A tryptophan on a loop was the most distinctive residue of this site on a Balneolaceae glyoxalase, lying beside strands that carried methionine, arginine and other side chains. The binder was a helical miniprotein of 92 residues. Nothing was measured in the lab: every structure was modelled, and every effect was judged by computation.

Target sequence: MSVKRIVPNIESETPQKSIAFYEEFIGLKIAMDMDWIITFISERNPTSQISVIRHDGSDVPHPDVSIEVDNVDQMFAKAKKQNIKIVYPITDEPWGVRRFFVSDPNGKIINILSHLE

Starting binder: SKELRKRVVKNVLNYFNKISKHMTDEERKDLKKAVKKFVKDVRSGKVSIAEAVKRFLKAIDASAKSKKKYFKKMRHFLKQKMINTDPAELKQ

Predicted starting complex, target first:
Amino acid sequence: MSVKRIVPNIESETPQKSIAFYEEFIGLKIAMDMDWIITFISERNPTSQISVIRHDGSDVPHPDVSIEVDNVDQMFAKAKKQNIKIVYPITDEPWGVRRFFVSDPNGKIINILSHLE
Amino acid sequence: SKELRKRVVKNVLNYFNKISKHMTDEERKDLKKAVKKFVKDVRSGKVSIAEAVKRFLKAIDASAKSKKKYFKKMRHFLKQKMINTDPAELKQ
Repeated sequence: MSVKRIVPNIESETPQKSIAFYEEFIGLKIAMDMDWIITFISERNPTSQISVIRHDGSDVPHPDVSIEVDNVDQMFAKAKKQNIKIVYPITDEPWGVRRFFVSDPNGKIINILSHLE
Repeated sequence: SKELRKRVVKNVLNYFNKISKHMTDEERKDLKKAVKKFVKDVRSGKVSIAEAVKRFLKAIDASAKSKKKYFKKMRHFLKQKMINTDPAELKQ
């Protein structure tokens, strides 16, 4: 079991206002801009990513951090065994991601995911 | 990848079929047109999945029915389900 990618998710009503900060000041590059989510990456280290996301009022909670692992089902079994608070049930998402959310000891929502292939 | 494109098409069609049972005939007709175009774009391989999704969202947003319940549900489905997909996966 290994962690493959860690992505902070910054909540913003206007993700576009963050572009100058993350591109010009920090030096990241836009990898994806869907208007409601902008993902910035380090060109040299592409797994170093940050997302800026507008939450649209759905009942899916905003995840503060996304952590990609190589086996989300092992993590889910571990979470249940250790009574970790699950706040979004394990779900196959349409874009080839299987994920669940937990609450960490600080009250932060952690999205734990794997890509399906 | 071909497998991701097949999965994306299958999941969007399944969700459309699920919600379409509850729509009016006019809502179903309009949303189905946008879904068909999305499926064609994804299957063609000529545009990225991310671009196909942008086009689909733009079509949904341009509809006179954009604020109707089932158009909102499709929009939320697309938006909420793409969070934290690695961009490299969507450019295939």

In the starting model, the binder's fourth helix ran past target W95 and W36, its third helix met M34, and its tail lay over R5 and M32 of the target. Each trial mutated the incumbent, the best design so far.

Y70G/K91E was predicted to improve binding greatly and became the incumbent. Position 70, in helix 4, had no steady target contact with either residue, and tail position 91 went from grazing target A31 to grazing M32 as well. The binder repositioned, bringing its Y15 against target P94 and its H76 and F77 against W95, while losing some helix 1 contacts. The gain may have come from this rearrangement, but neither mutation was isolated.

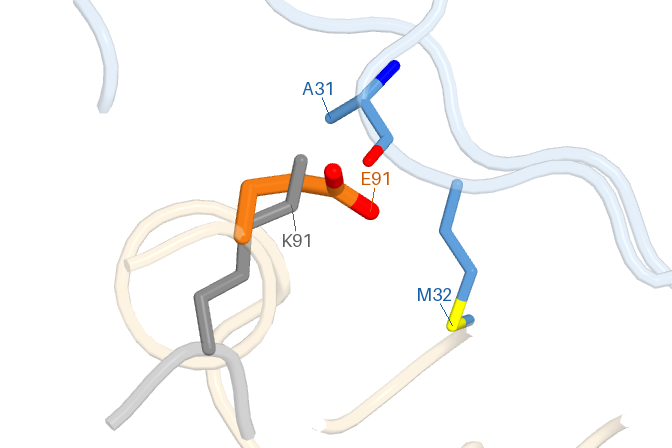
K91E near target A31 and M32, with the old side chain gray, the new one orange and target residues blue. The close-ups each come from a single predicted structure, whose polar contacts are dashed; the text goes by what most predictions agree on, which may be fewer bonds.

H76F/P87S ranked far lower. In a displaced pose, helix 4 position 76 left target W95 for D56 and S58. The tail proline had rested on target A31, T39 and Q49, whereas serine reached only M32. Binder F77 and Q80 also lost W95, so weaker coverage of the tryptophan was a plausible cause.

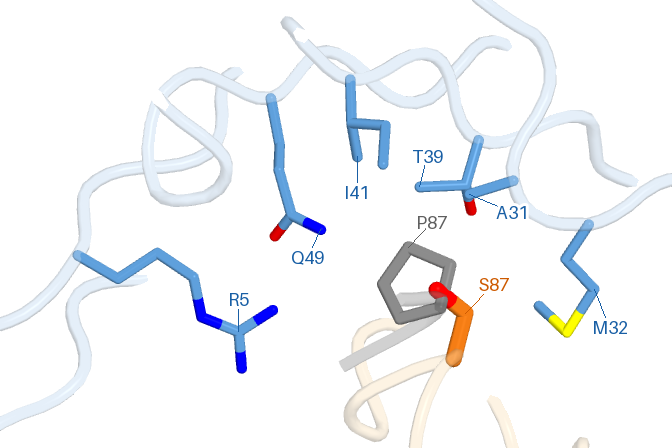
P87S with target A31, M32, T39 and Q49.

F77M/Q80E, both in helix 4, was predicted to impair binding severely. Methionine kept target P94 but lost W95. Glutamate replaced the glutamine's hydrogen bond to target R99 with a salt bridge, yet also lost W95. The new charge pair apparently could not compensate for two departures from the indole ring.

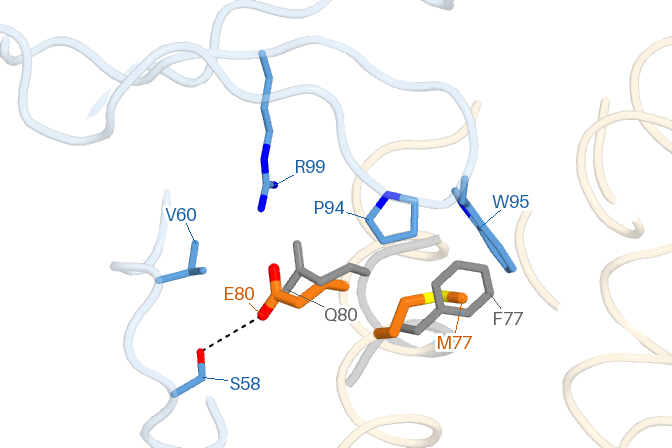
Q80E and F77M with target P94, W95 and R99.

With Q80F/E91D, the design ranked much lower. Phenylalanine, which cannot form the glutamine's side-chain hydrogen bond to target R99, moved from W95 to V60, Y88 and F101 and bonded to R99 through backbone instead. D91 lost its faint target contacts. The binder settled differently, suggesting that the ring did not fit the earlier arrangement.

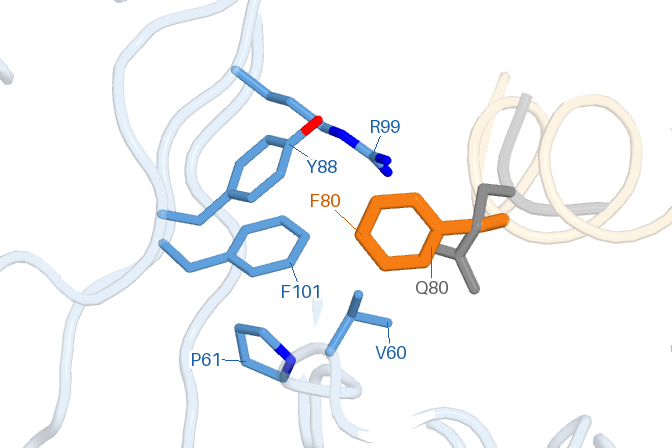
Q80F with target V60, Y88, R99 and F101, the old binder laid onto the new pose.

A50L/F77L also fell far below the incumbent in rank. In helix 3, leucine pressed against target M32 and M34, which alanine had only brushed, but L77 lost both P94 and W95. The binder moved, and its K79 lost a salt bridge to target D56. Either leucine could have been responsible.

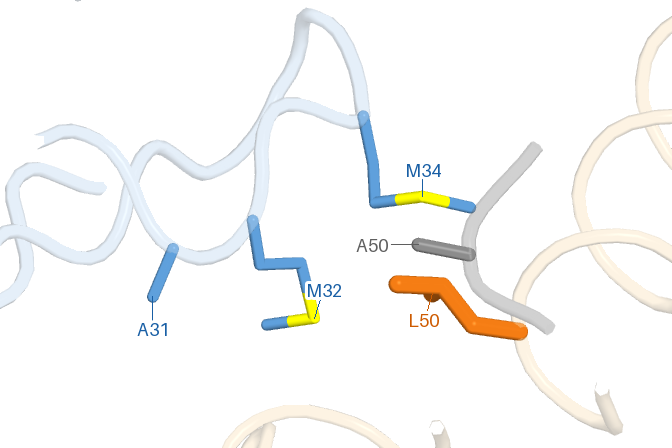
A50L with target A31, M32 and M34.

K54I/N84K was predicted to impair binding sharply, and the complex could not be modelled reliably. In helix 3, K54 had hydrogen-bonded to the backbone of target D33, which an isoleucine side chain cannot do. In helix 4, N84 had bonded to target R5 and N111. A lysine there might have been repelled by nearby arginines, though no dependable structure showed this.

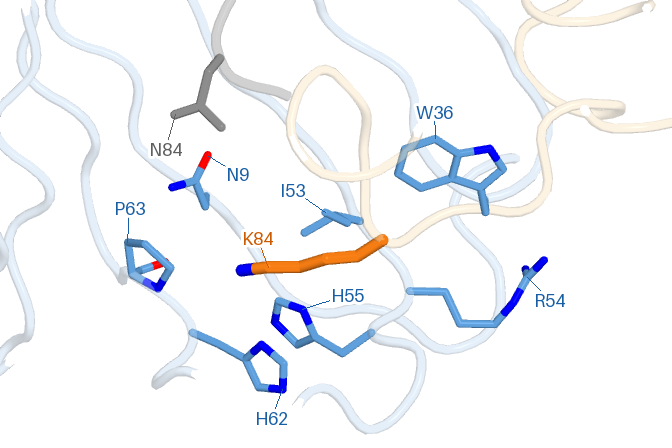
N84K laid onto the earlier design's pose, with target W36, I53 and R54.

A50Q/N84E ranked higher and was carried forward. Q50 lay against target M32 and added a hydrogen bond to the A31 backbone. E84 kept the asparagine's links to target R5, V97 and N111, while gaining a hydrogen bond to W95 and a salt bridge with R99. An acid seemed well suited to this basic spot, although the credit could not be divided.

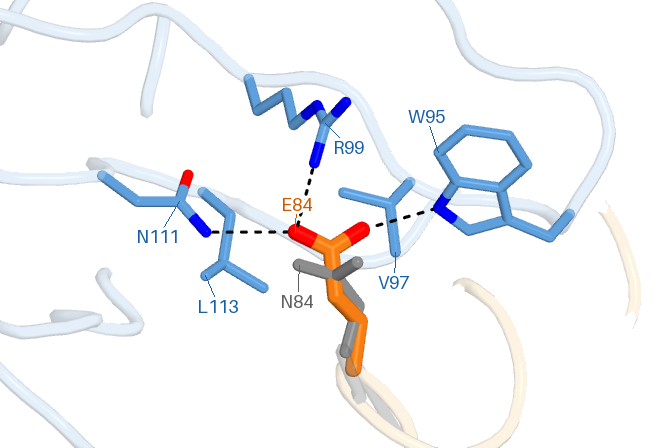
N84E with target W95, V97, R99 and N111.

F77V/K81D left the ranking essentially unchanged and was not kept. Valine still reached target P94 and W95. One helical turn along, aspartate stayed against W95 but lacked the lysine's hydrogen bond to its backbone, which therefore seemed dispensable.

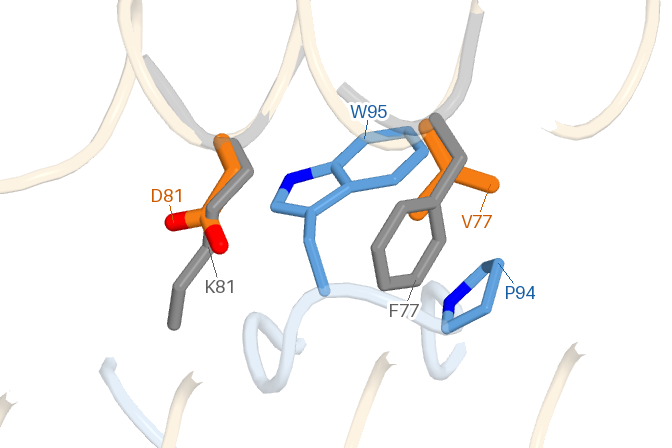
F77V and K81D with target P94 and W95.

H76Y/T85I was predicted to improve binding and became the new incumbent. Tyrosine retained the histidine's contact with target W95 and extended to S58 and V60, while tail position 85 only skimmed R5 and H115 before and after. Binder N11 and L90 also gained contacts, with target W95 and M32 respectively. The larger ring was the likelier contributor, but was not tested alone.

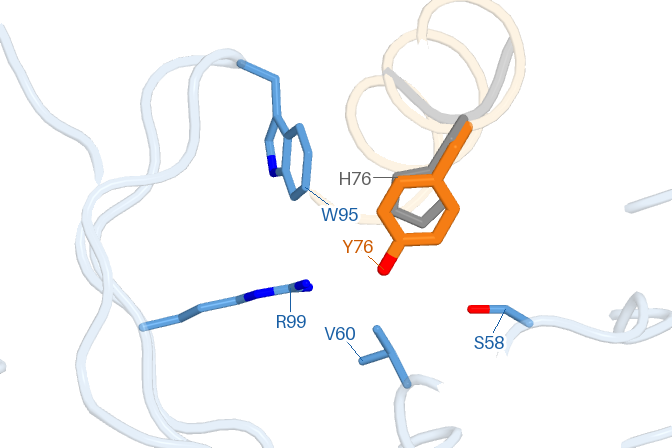
H76Y with target S58, V60, W95 and R99.

F77M/K79E made no appreciable difference to predicted binding, so the incumbent stayed. This time methionine touched both target P94 and W95, pointing to Q80E as the likelier problem in the earlier pair. E79 remained against target W36, but faced D56 with a like charge where lysine had formed a salt bridge. That bridge appeared to matter little.

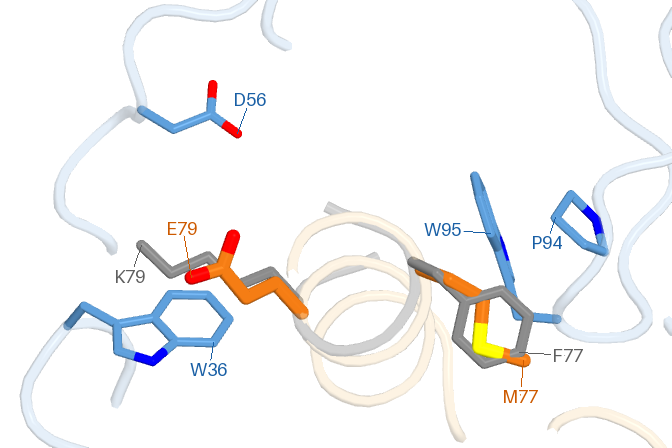
F77M and K79E with target W36, D56, P94 and W95.

P87K/Q92A ranked about level with the incumbent and was set aside. Lysine exchanged the proline's contacts with target A31, T39 and Q49 for P46 and T47, and terminal position 92 had no lasting contact either way. New tail contacts with target R5 and H115 may have offset losses elsewhere.

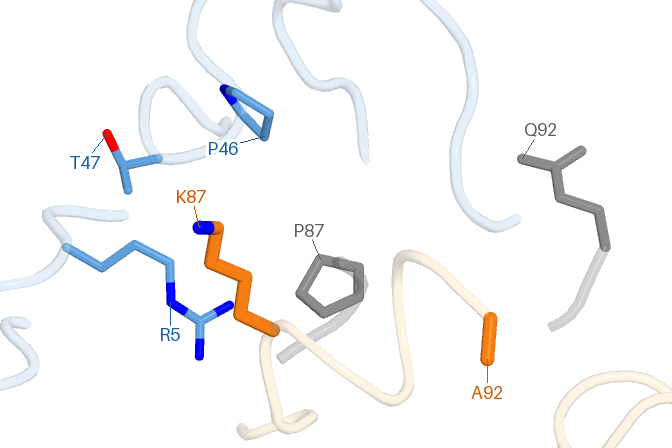
P87K and Q92A with target R5, P46 and T47, the old binder laid onto the new pose.

Y76F/D86L ranked lower. Phenylalanine preserved the tyrosine's contacts with target S58, V60 and W95. In the tail, leucine gave up the aspartate's salt bridge with target R5 and hydrogen bond to Q49, touching H115 instead. Losing these polar links was the more evident explanation, though the missing hydroxyl could not be excluded.

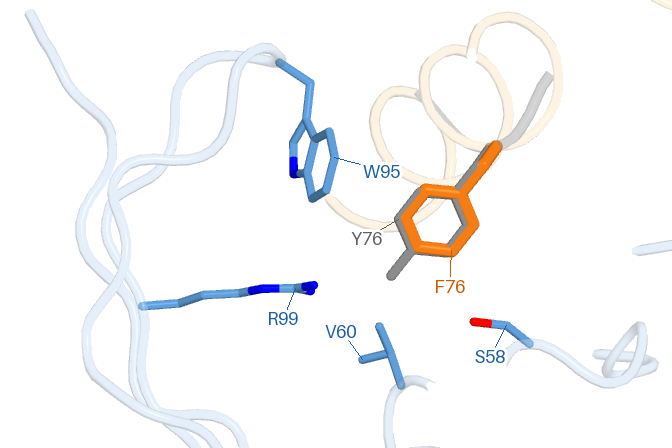
Y76F with target S58, V60, W95 and R99.

For R75K/F77V, predicted binding held steady and the incumbent remained. In helix 4, lysine lost the arginine's marginal contact with target D56. Valine again met P94 and W95, suggesting that position 77 did not require an aromatic ring.

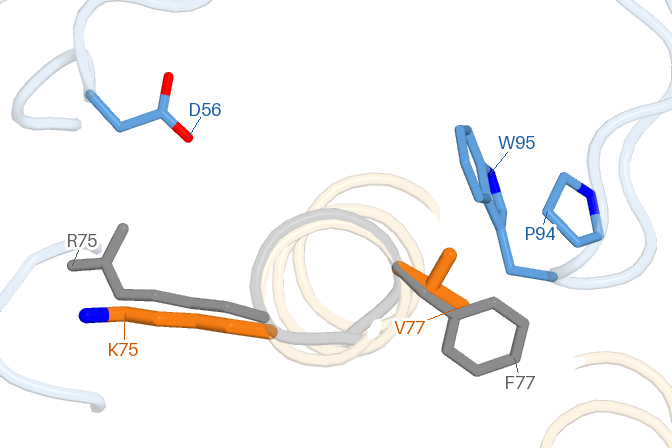
F77V and R75K with target D56, P94 and W95.

K79R/E84F was predicted to impair binding. Arginine kept the lysine's contacts with target W36 and D56. F84 lay against target W95, V97, R99 and L113 but had none of the glutamate's hydrogen bonds or its salt bridge, and binder Q80 lost its bond to R99. Nonpolar bulk seemed a poor substitute for the acid.

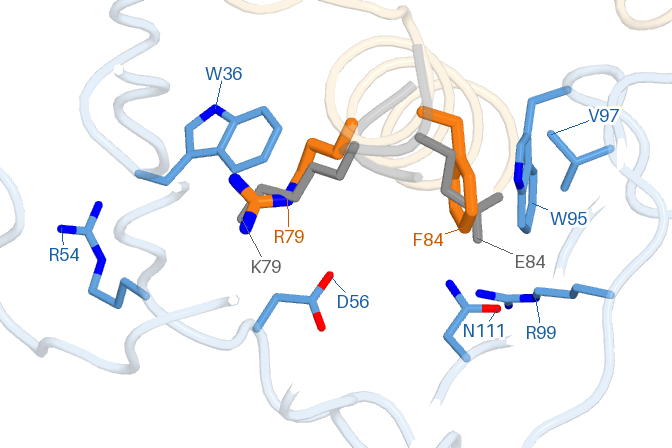
E84F and K79R with target W36, D56, W95, R99 and N111.

Q50Y/K79Y placed lower in the ranking. Y50 kept the glutamine's backbone partner, now target D33, and spread from M32 to M34, while binder V53 and K54 lost their respective links to M34 and D33. Y79 retained target W36 without the D56 salt bridge, and binder Q80 again let go of R99. Since K79E had been tolerated, crowding by a new ring seemed likelier than the lost charge.

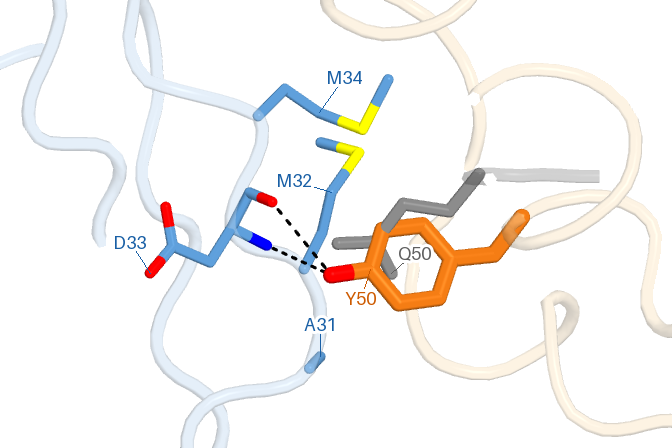
Q50Y with target A31, M32, D33 and M34.

K79R/K81Q produced no clear change in rank and was not adopted. R79 kept target W36 and D56 and added a hydrogen bond to the R54 backbone. Q81 stayed against target W95 without bonding to its backbone. The tolerance of arginine here implicated E84F in the earlier decline.

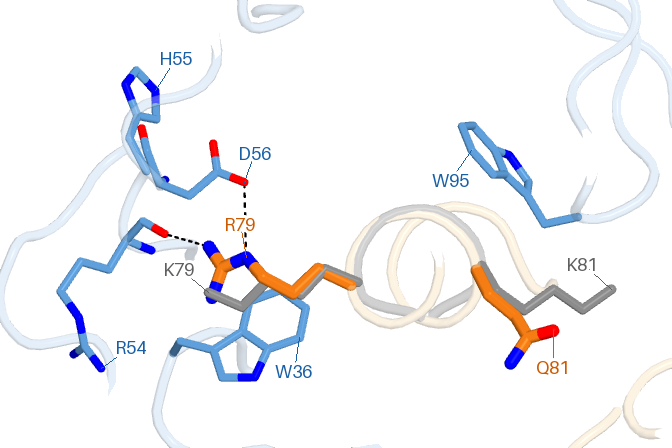
K79R and K81Q with target W36, R54, D56 and W95.

R75I/F77R was predicted to impair binding greatly. Isoleucine lost the slight contact with target D56, while R77 still lay against P94 and W95. Binder Q80 lost its hydrogen bond to target R99. A positive charge may have been unwelcome on this nonpolar patch, but the contacts did not fully explain so large a drop.

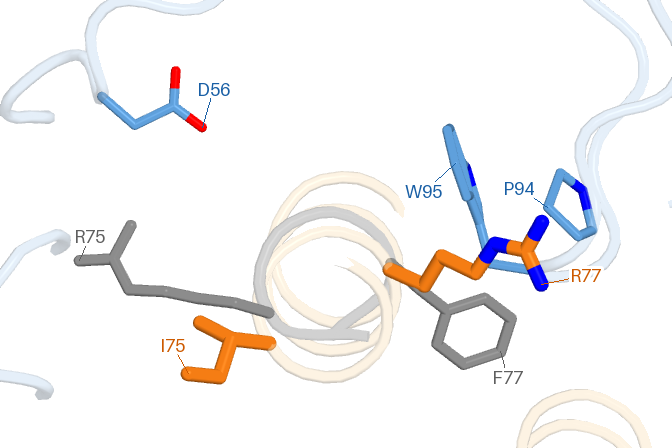
F77R and R75I with target D56, P94 and W95.

The best design overall carried A50Q/Y70G/H76Y/N84E/T85I/K91E. It ranked far higher than the start, with a confidently predicted interface.

Final binder: SKELRKRVVKNVLNYFNKISKHMTDEERKDLKKAVKKFVKDVRSGKVSIQEAVKRFLKAIDASAKSKKKGFKKMRYFLKQKMIEIDPAELEQ

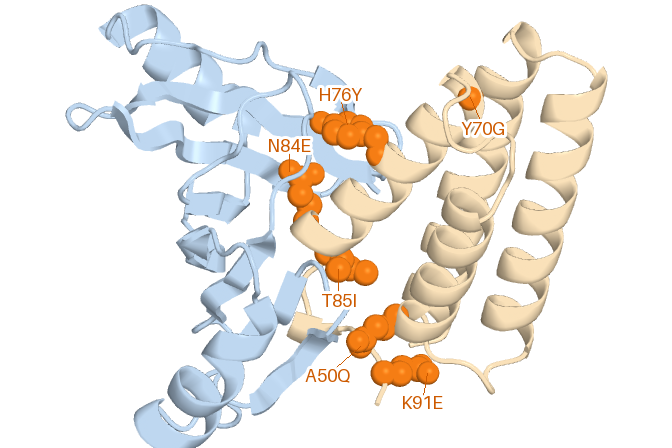
The final complex, with the target pale blue, the binder pale orange and side chains that differ from the start as orange spheres.

The predictions favored a binder that surrounded target W95, chiefly through positions 76, 77, 80 and 81, supported by N11 and Y15 along the same target loop. Tyrosine suited 76, and phenylalanine, valine or methionine served at 77. Polar partners were favored around the target's arginines: Q80 and E84 for R99, and D86 for R5. Along target M32 to W36, the preferred design used Q50 and K54 for backbone hydrogen bonds and V53, M82 and I83 for nonpolar contact, although these last three were never varied. Positions 79, 81 and 87 accepted some changes of charge.

With the caveat that all mutations came in pairs, the predictions argued against replacing Q80, removing the acids at 84 or 86, putting leucine or arginine at 77, or placing leucine or tyrosine at 50.